# Designing an antibody against an Hsp90 activator homolog

The target is the Activator of Hsp90 ATPase homolog 1-like protein from Bacteroidota.

Target sequence: MTKKNLSLSISVNASANEAIKKISQVSKWWAKKVKGKSVKLNDKFTVVFGETFVDFQITEFVPNKKVVWLVTDCNLHWINNKKEWNNTEVVFEISSVKGKTKIDFTHIGLTPAAECYEDCKIGWTEHITDSLVKFIEKGKGKPQ

Starting antibody Fv, numbered sequentially along each chain: VH: EVQLVESGGGLVQPGGSLRLSCAASGYTFTTYSIHWVRQAPGKGLEWIGGILLLIESGIFSPKFKGRFTISADTSKNTAYLQMNSLRAEDTAVYYCARGKFGRAIDYWGQGTLVTVSS VL: DIQMTQSPSSLSASVGDRVTITCRASSSGVGDFLHWYQQKPGKAPKLLIYSVDELQSGVPSRFSGSRSGTDFTLTISSLQPEDFATYYCQQSFFRSTFGQGTKVEIK

Predicted starting complex, target first:
């Protein structure tokens, strides 16, 4: 608890329903190669970036409000602790603020103590604040 | 019009220090990254490091860690490269450059020459 | 860090020739983080292709990029007088590295 989980906040010009629906379309804003389903509670999916993979299960889903992706396995190929994301959680929380939709992103367990922290912070920041925002508002993201 | 203007280059003795500045204009400074890339005379391009300005967080080539640091003043739309313990092999043109998504560099400054010579 | 080995180091070609330049990554971990630049003498580099095959705005369509495994290729389908320059690839999987460059000269 002495280290803060990576968190990011964005505001989008879209409804909460559209925002959470677009978040679920992982292949449109994050990874071109996605296996499985990423829409509803208990769905299992894998994102693939070359030699890197991350397996997820959706463990919490509250319509228009919240979705949680539990990391069940991974291979972060470029670091020594290749399983570092295991049992961490990616959390999206949706709220309304001043006529716009706010999305609060948190990666629980990804803290400055992590080997990948600086790299993963840059990667998440680019995808969340640029790719996802563009996908939600303009229909075209920048999956890698 | 996106513009990046480097300044602060010049002649410096070995062991000396120099700070380069990169003034950015024509775009929202905090929504892109800034990178420093150098090119020794007659040689190829060498990436030094970059800073993602939205979160003021950066990554660096291991080669320069401990001698070079990158910083920014977002109130002035300016990035900096602090170079310490300079050596003759640091003689190069130093470019500041704008990184878009995926850290591809879509705009380059014209470069500033740093000469390290006794 | 991922190393990029660029080949050839130089080539001579005539206007109208098809030119190919290759960069090989030391790891498939590079993914799609591969970009191509053109640099003319005394000038800053210019982005041509990003993310393997995406053409930068304002770049002529005679430039294209492709990959096969860890081999990335820049192709100029019909060389023009303004294309005589040095070309670099860049991988940007976090810590960037450049290839050593390919000089394209007039035959």
């Amino acid at each position: 608890m002495t280290k803060k989980n990576l968190s990011l906040s964005i505001s989008v010009n879209a409804s909460a329903n559209e925002a959470i629906k677009k978040i679920s379309q992982v292949s449109k804003w994050w990874a071109k190669k996605v296996k499985g389903k990423s829409v509803k509670l208990n769905d299992k999916f894998t994102v693939v970036f070359g030699e890197t993979f991350v397996d997820f299960q959706i463990t919490e889903f509250v319509p228009n409000k919240k979705v949680v992706w539990l990391v069940t396995d991974c291979n972060l190929h470029w670091i020594n602790n290749k399983k570092e994301w295991n049992n961490t959680e990616v959390v999206f929380e949706i709220s309304s603020v001043k006529g716009k939709t706010k999305i609060d992103f948190t990666h629980i367990g990804l803290t400055p103590a992590a080997e990948c922290y600086e790299d993963c912070k840059i990667g998440w920041t680019e995808h969340i604040t640029d790719s996802l925002v563009k996908f939600i508002e303009k229909g075209k993201g920048k999956p890698q | 019009e996106v513009q990046l203007v480097e300044s602060g280059g010049g002649l410096v003795q070995p062991g000396g220090s120099l700070r380069l500045s990169c003034a950015a204009s024509g775009y929202t400074f905090t929504t892109y990254s800034i990178h420093w890339v150098r090119q020794a005379p007659g040689k190829g391009l060498e990436w030094i490091g970059g800073i993602l300005l939205l979160i003021e967080s950066g990554i660096f080539s291991p080669k320069f860690k401990g001698r070079f640091t990158i910083s920014a003043d977002t109130s002035k739309n300016t990035a900096y490269l602090q170079m310490n313990s300079l050596r003759a092999e640091d003689t190069a043109v130093y470019y500041c450059a704008r990184g878009k998504f995926g850290r591809a560099i879509d705009y380059w400054g014209q470069g500033t020459l740093v000469t390290v010579s006794s | 860090d991922i190393q990029m080995t660029q080949s050839p180091s130089s080539l001579s070609a005539s206007v109208g020739d098809r030119v190919t330049i290759t960069c090989r990554a030391s790891s498939s971990g590079v993914g799609d983080f591969l970009h191509w630049y053109q640099q003319k003498p005394g000038k800053a580099p210019k982005l041509l292709i990003y993310s393997v095959d995406e053409l930068q705005s304002g770049v002529p369509s005679r430039f294209s990029g492709s990959r096969s495994g860890t081999d990335f290729t820049l192709t100029i389908s019909s060389l023009q007088p303004e294309d005589f320059a040095t070309y670099y690839c860049q991988q940007s999987f976090f810590r960037s590295t450049f290839g050593q460059g390919t000089k394209v000269e007039i035959k």

All structures and effects described here are computed rather than measured, and real binding may differ.

## CDR-H3 and the light-chain rim

The first variant pairs heavy R103E with light G29D. R103 lies against target I122 and forms a salt bridge with E126, while G29 grazes E51 and H77. The predicted hold on the target tightens, and both replacements are carried forward. E103 bridges to K142 instead, despite nearing D130, and D29 hydrogen-bonds to H77. Either new partnership could explain the gain.

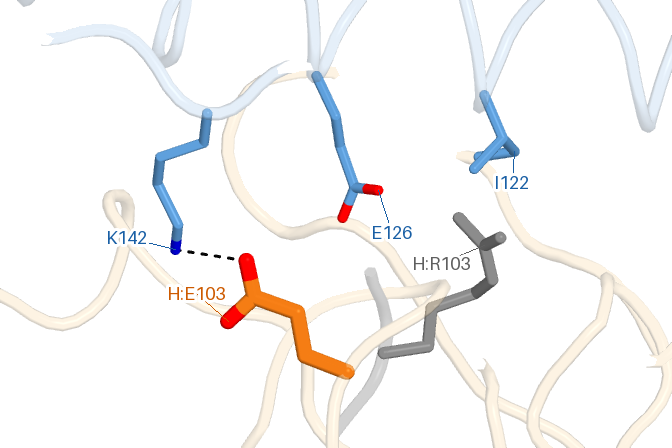
Heavy R103E near target I122, E126 and K142, with the old side chain gray, the new one orange and target residues blue. Dashes in these pictures mark polar contacts in a single prediction; only those that persist from model to model count as bonds in the text.

Next come heavy L54H, where leucine touches target T129, and light S28H, where serine hydrogen-bonds to E51. The model suggests much lower affinity than for the best design so far. H54 shifts to T125, H28 meets G50 and E51 without the bond, and light D29 loses H77. The rings may disturb sites suited to the original side chains.

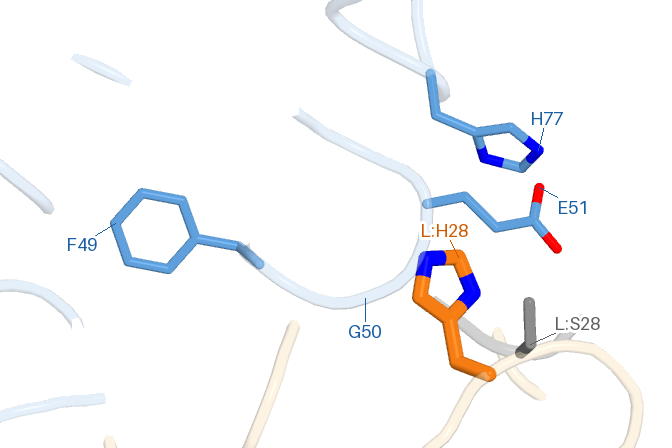
Light S28H beside target F49, G50, E51 and H77.

## CDR-H2, CDR-H3 and CDR-L3

Heavy S33D replaces a serine skimming target E126, and heavy I59M an isoleucine resting on E118, D119 and I122. For predicted binding, the pair is very harmful. D33 puts negative charge beside E126, and M59 makes only faint contact, so repulsion and lost packing are both plausible causes.

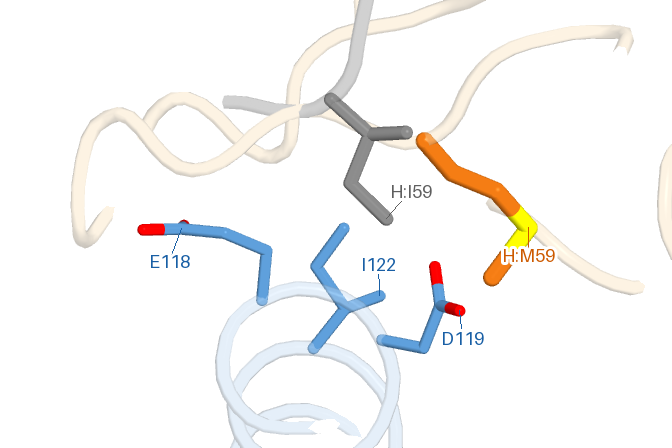
Heavy I59M beside target E118, D119 and I122.

Heavy F101Y and G102R change neighbours: F101 contacts target I122 and E126, while G102 brushes Q144. The modelled hold becomes far looser. Both new side chains bond to D119, but light R95 loses its salt bridge there. They may simply displace an existing partner.

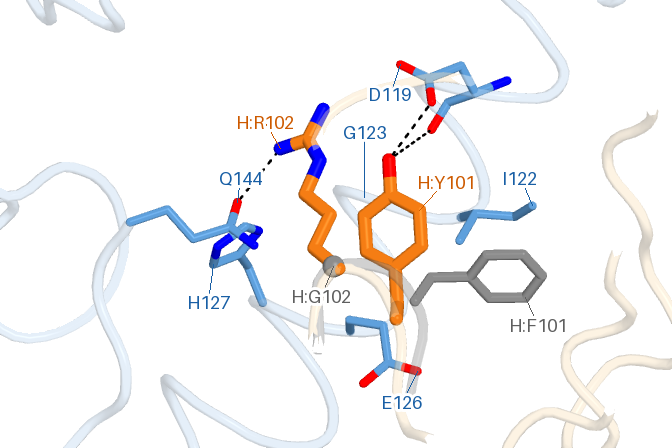
Heavy F101Y and G102R among target D119, I122, G123, E126, H127 and Q144.

Heavy I55 sits against target K121 and T125, and light F94 against W78 and D119. With I55L and F94W, the model suggests a steep fall in affinity. Both keep their partners, but heavy L54 loses T129 and light F93 loses W78. The altered shapes may unsettle their neighbours.

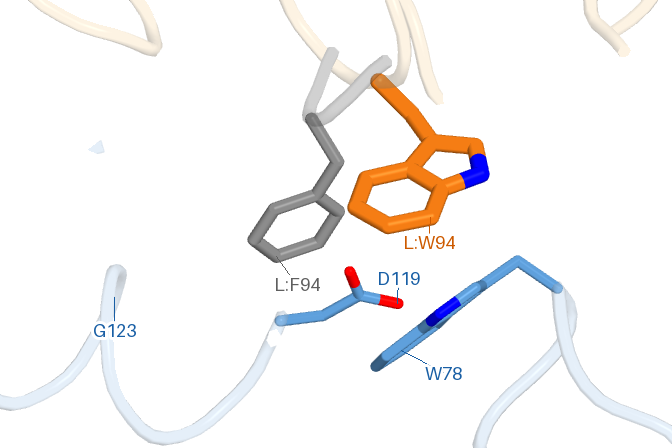
Light F94W beside target W78, D119 and G123.

Heavy I55G removes the side chain meeting target K121 and T125, while heavy F101L trims the one meeting I122 and E126. The pair is predicted to be very damaging. The model cannot place this antibody reliably, so less hydrophobic packing is only a guess at the cause.

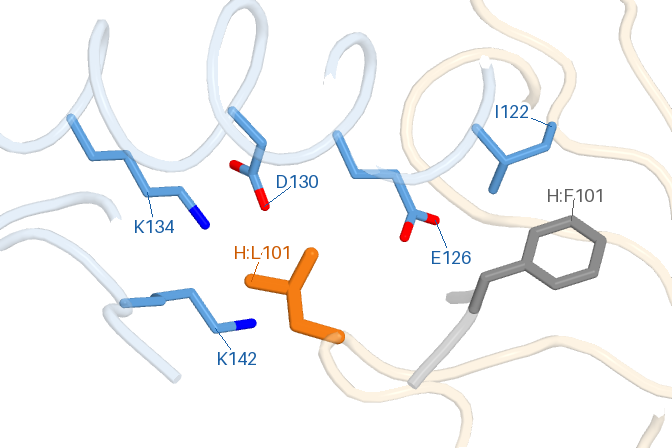
Heavy F101L laid onto the earlier design's pose, near target I122, E126, D130, K134 and K142.

Heavy L52I alters a contact with target I122, T125 and E126, and heavy I55F enlarges the residue on K121 and T125. The predicted grip is much weaker. I52 keeps its partners, but F55 leaves K121 and reaches L8 and T129, which heavy L54 loses. The ring may crowd the loop.

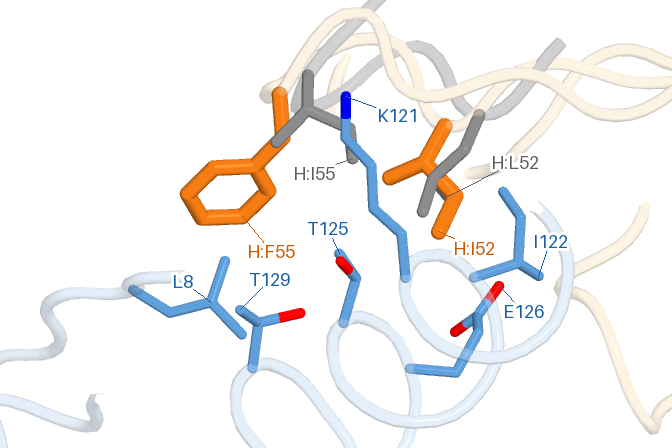
Heavy L52I and I55F near target L8, K121, I122, T125, E126 and T129.

## CDR-H3 along the target helix

Heavy G102F, heavy E103R and light D29S replace the glycine near target Q144, the salt bridge to K142 and the hydrogen bond to H77. The model suggests far lower affinity. F102 gains G123 and H127, but R103, though paired with D130, approaches positive K134, and S29 hardly engages. Losing the acidic side chains may outweigh the added packing.

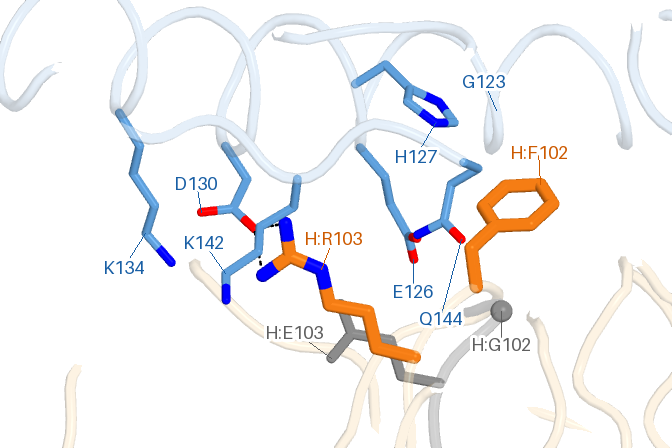
Heavy E103R and G102F among target G123, E126, H127, D130, K134, K142 and Q144.

Another variant combines heavy G102F with heavy K100L and light V52A. G102 skims target Q144, K100 bridges to D130 but sits near K134 and K142, and V52 has no steady contact. For predicted binding, the combination is beneficial, and all three are kept. F102 lies across G123, E126, H127 and Q144, L100 meets E126, and A52 stays off the target. Filling space and relieving lysine repulsion may both help. Evidently F102 need not cause a loss.

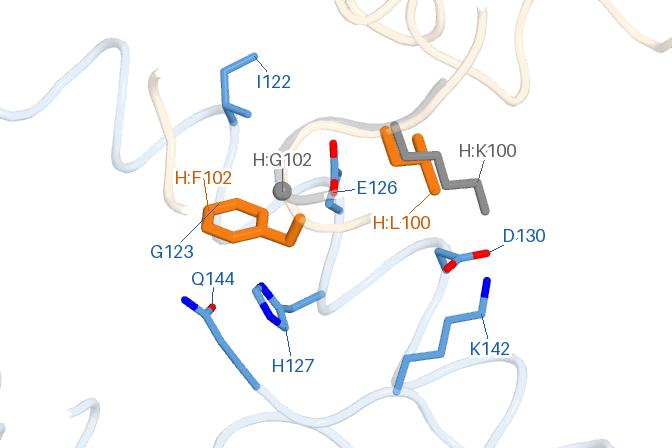
Heavy G102F and K100L among target I122, G123, E126, H127, D130, K142 and Q144.

Heavy I59V shortens the residue on target E118, and heavy F102Y adds a hydroxyl to the ring spanning G123 to Q144. The computed hold loosens. Y102 keeps the same partners and V59 adds I122, so the contacts do not explain the loss.

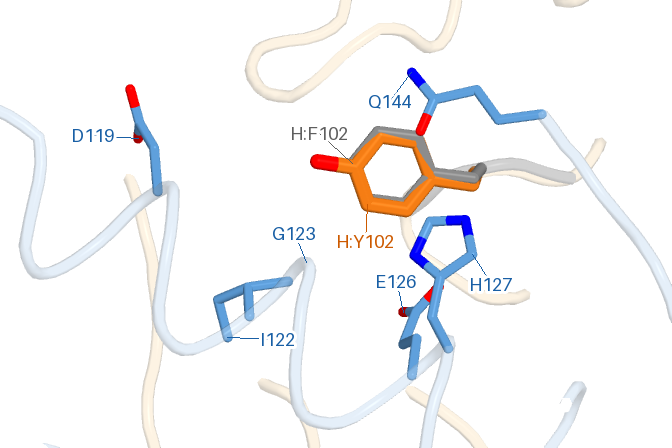
Heavy F102Y among target D119, I122, G123, E126, H127 and Q144.

## CDR-H2 and CDR-L1

Heavy I55V trims the contact with target K121 and T125, while light F33N removes a ring lying on P143 and Q144. The model leaves affinity about where it was, and neither is kept. V55 retains both partners and N33 only grazes Q144, suggesting that the ring is dispensable.

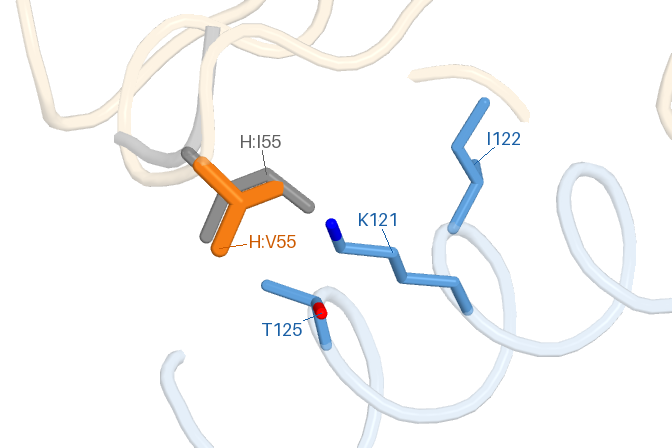
Heavy I55V beside target K121, I122 and T125.

Heavy L54I reshapes the residue on target T129, and light F33Y modifies the ring on P143 and Q144. For predicted binding, the pair is inconsequential and is not retained. I54 keeps T129, while Y33 hydrogen-bonds to the Q144 backbone. A bond at the target's terminus may add little.

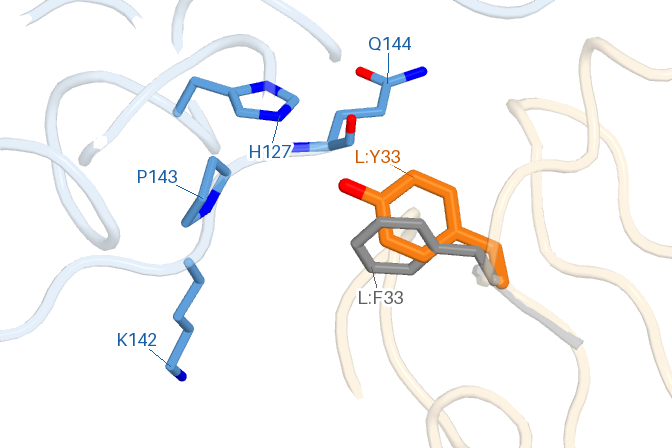
Light F33Y near target H127, K142, P143 and Q144.

Heavy I55L, heavy I59D and light S27I change residues that meet target K121 and T125, rest on E118, and skim E51 and H77, respectively. The expected hold is far looser, and no dependable bound arrangement emerges. Aspartate near acidic E118 is a plausible but unproven culprit.

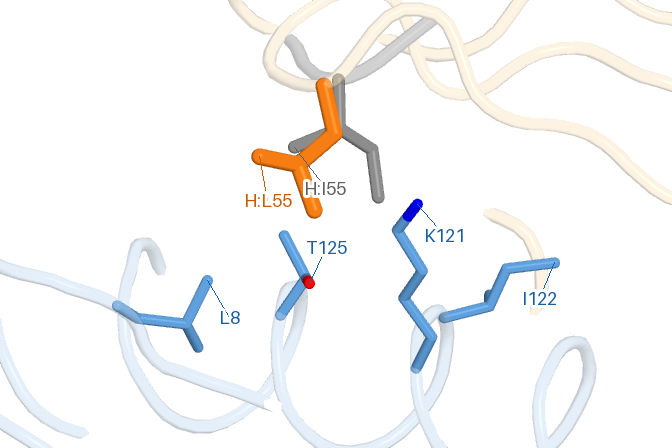
Heavy I55L near target L8, K121, I122 and T125.

Heavy G58A adds a methyl where glycine grazes target E118 and I122, and light F33N again replaces the ring on P143 and Q144. The model suggests higher affinity, and both are carried forward. N33 now hydrogen-bonds to Q144. A58 remains peripheral, but heavy I59 regains I122. Since F33N brings no gain alongside I55V, alanine may help by steadying the loop, though no variant isolates it.

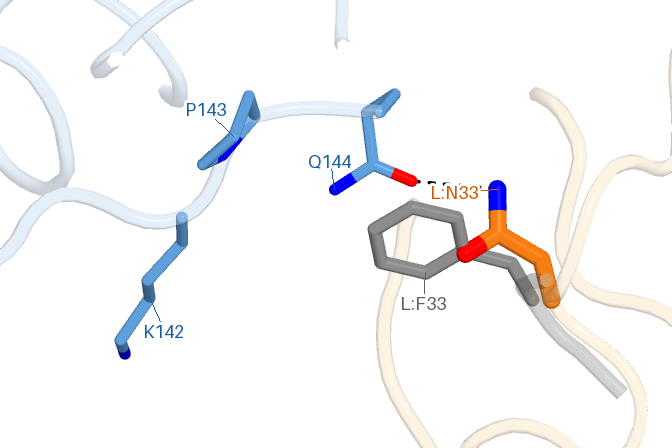
Light F33N beside target K142, P143 and Q144.

Leucine next replaces three residues: heavy I55L at target K121 and T125, light S27L near E51 and H77, and light N33L at the bond to Q144. Together they harm predicted binding. L55 keeps its partners, L27 takes over H77 from light D29, and L33 touches Q144 without bonding. This rim may prefer polar partners.

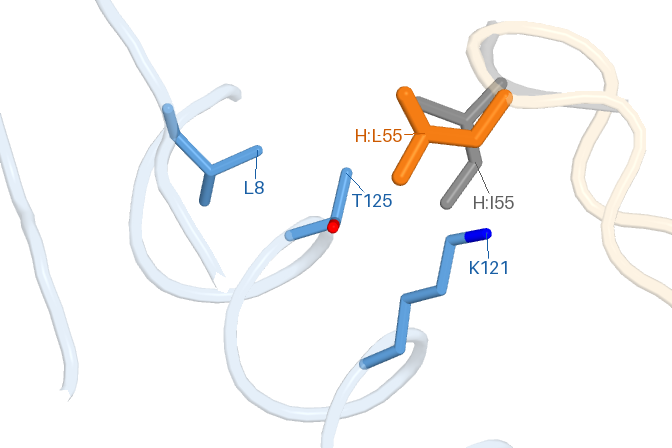
Heavy I55L near target L8, K121 and T125.

## Around the aromatic contacts

Heavy F102E puts charge where the ring meets target G123, E126, H127 and Q144, while light F93W enlarges the residue on W78. The modelled hold weakens. W93 adds F49 and Q144, and E102 hydrogen-bonds to H127 but loses G123 and nears negative E126. Repulsion may outweigh the new contacts.

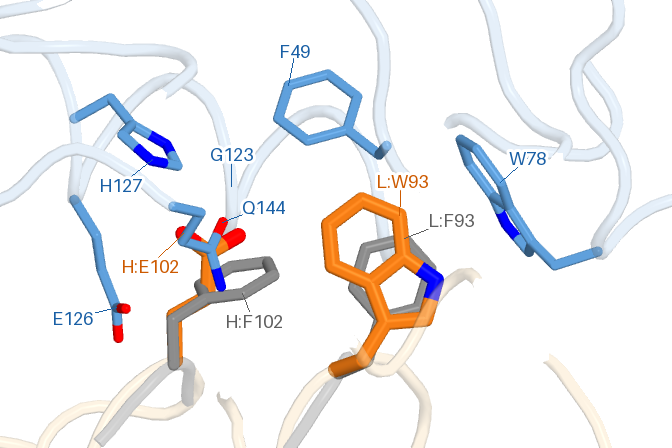
Heavy F102E and light F93W among target F49, W78, G123, E126, H127 and Q144.

Heavy S57G removes a serine that hydrogen-bonds to target K121 and touches I122, and heavy F102L replaces the ring over G123, E126, H127 and Q144. The model suggests much lower affinity. G57 makes only glancing contact, and L102 keeps the backbone bond to E126 but loses G123 and H127. Either lost anchor could be responsible.

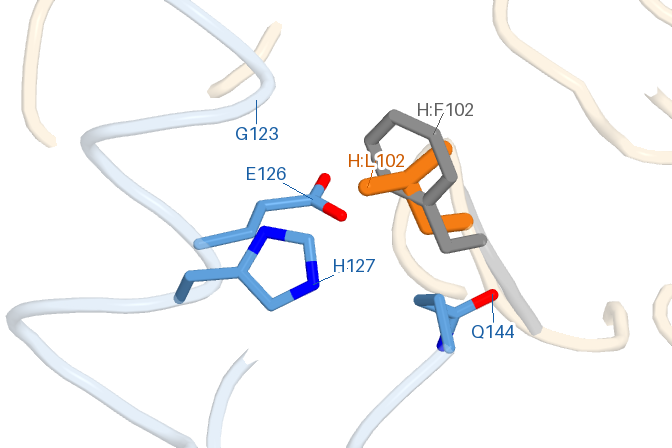
Heavy F102L near target G123, E126, H127 and Q144.

## What the target wants

The best design overall carries heavy G58A, K100L, G102F and R103E with light G29D, F33N and V52A. It is predicted to bind far better than the start, with a confidently modelled interface.

Final sequence: VH: EVQLVESGGGLVQPGGSLRLSCAASGYTFTTYSIHWVRQAPGKGLEWIGGILLLIESAIFSPKFKGRFTISADTSKNTAYLQMNSLRAEDTAVYYCARGLFFEAIDYWGQGTLVTVSS VL: DIQMTQSPSSLSASVGDRVTITCRASSSDVGDNLHWYQQKPGKAPKLLIYSADELQSGVPSRFSGSRSGTDFTLTISSLQPEDFATYYCQQSFFRSTFGQGTKVEIK

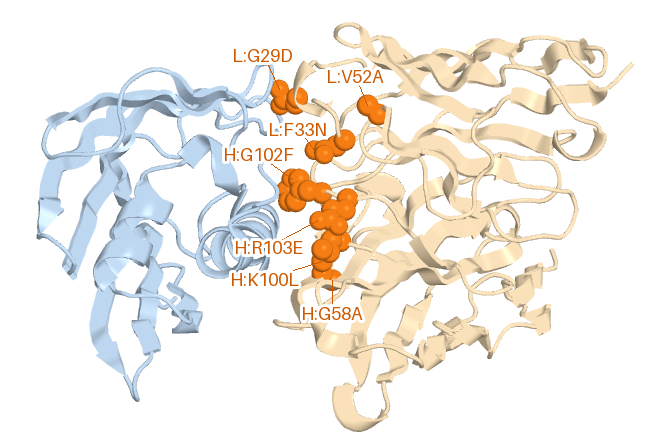
The final complex, with the target pale blue, the binder pale orange and side chains that differ from the start as orange spheres.

The predictions favor hydrophobic cover along the target helix from E118 to D130. That means aliphatic side chains at heavy 52, 54, 55, 59 and 100, and phenylalanines at heavy 101 and 102, whose backbones hydrogen-bond to E126. Light F93 and F94 cover target W78.

Around this core, they favor matched polar partners: heavy E103 for target K142, heavy S57 for K121, light R95 for D119 and light D32 for K32. Light S28 and D29 serve the E51, T52 and H77 rim, and light N33 bonds to Q144, although that position tolerates rings too.

The predictions disfavor new acids facing E118 or E126, competition for D119, bulkier residues in CDR-H2's closely fitted 54 and 55 positions, and loss of phenylalanine at heavy 102. Because every variant combines replacements, each single-position preference remains an inference.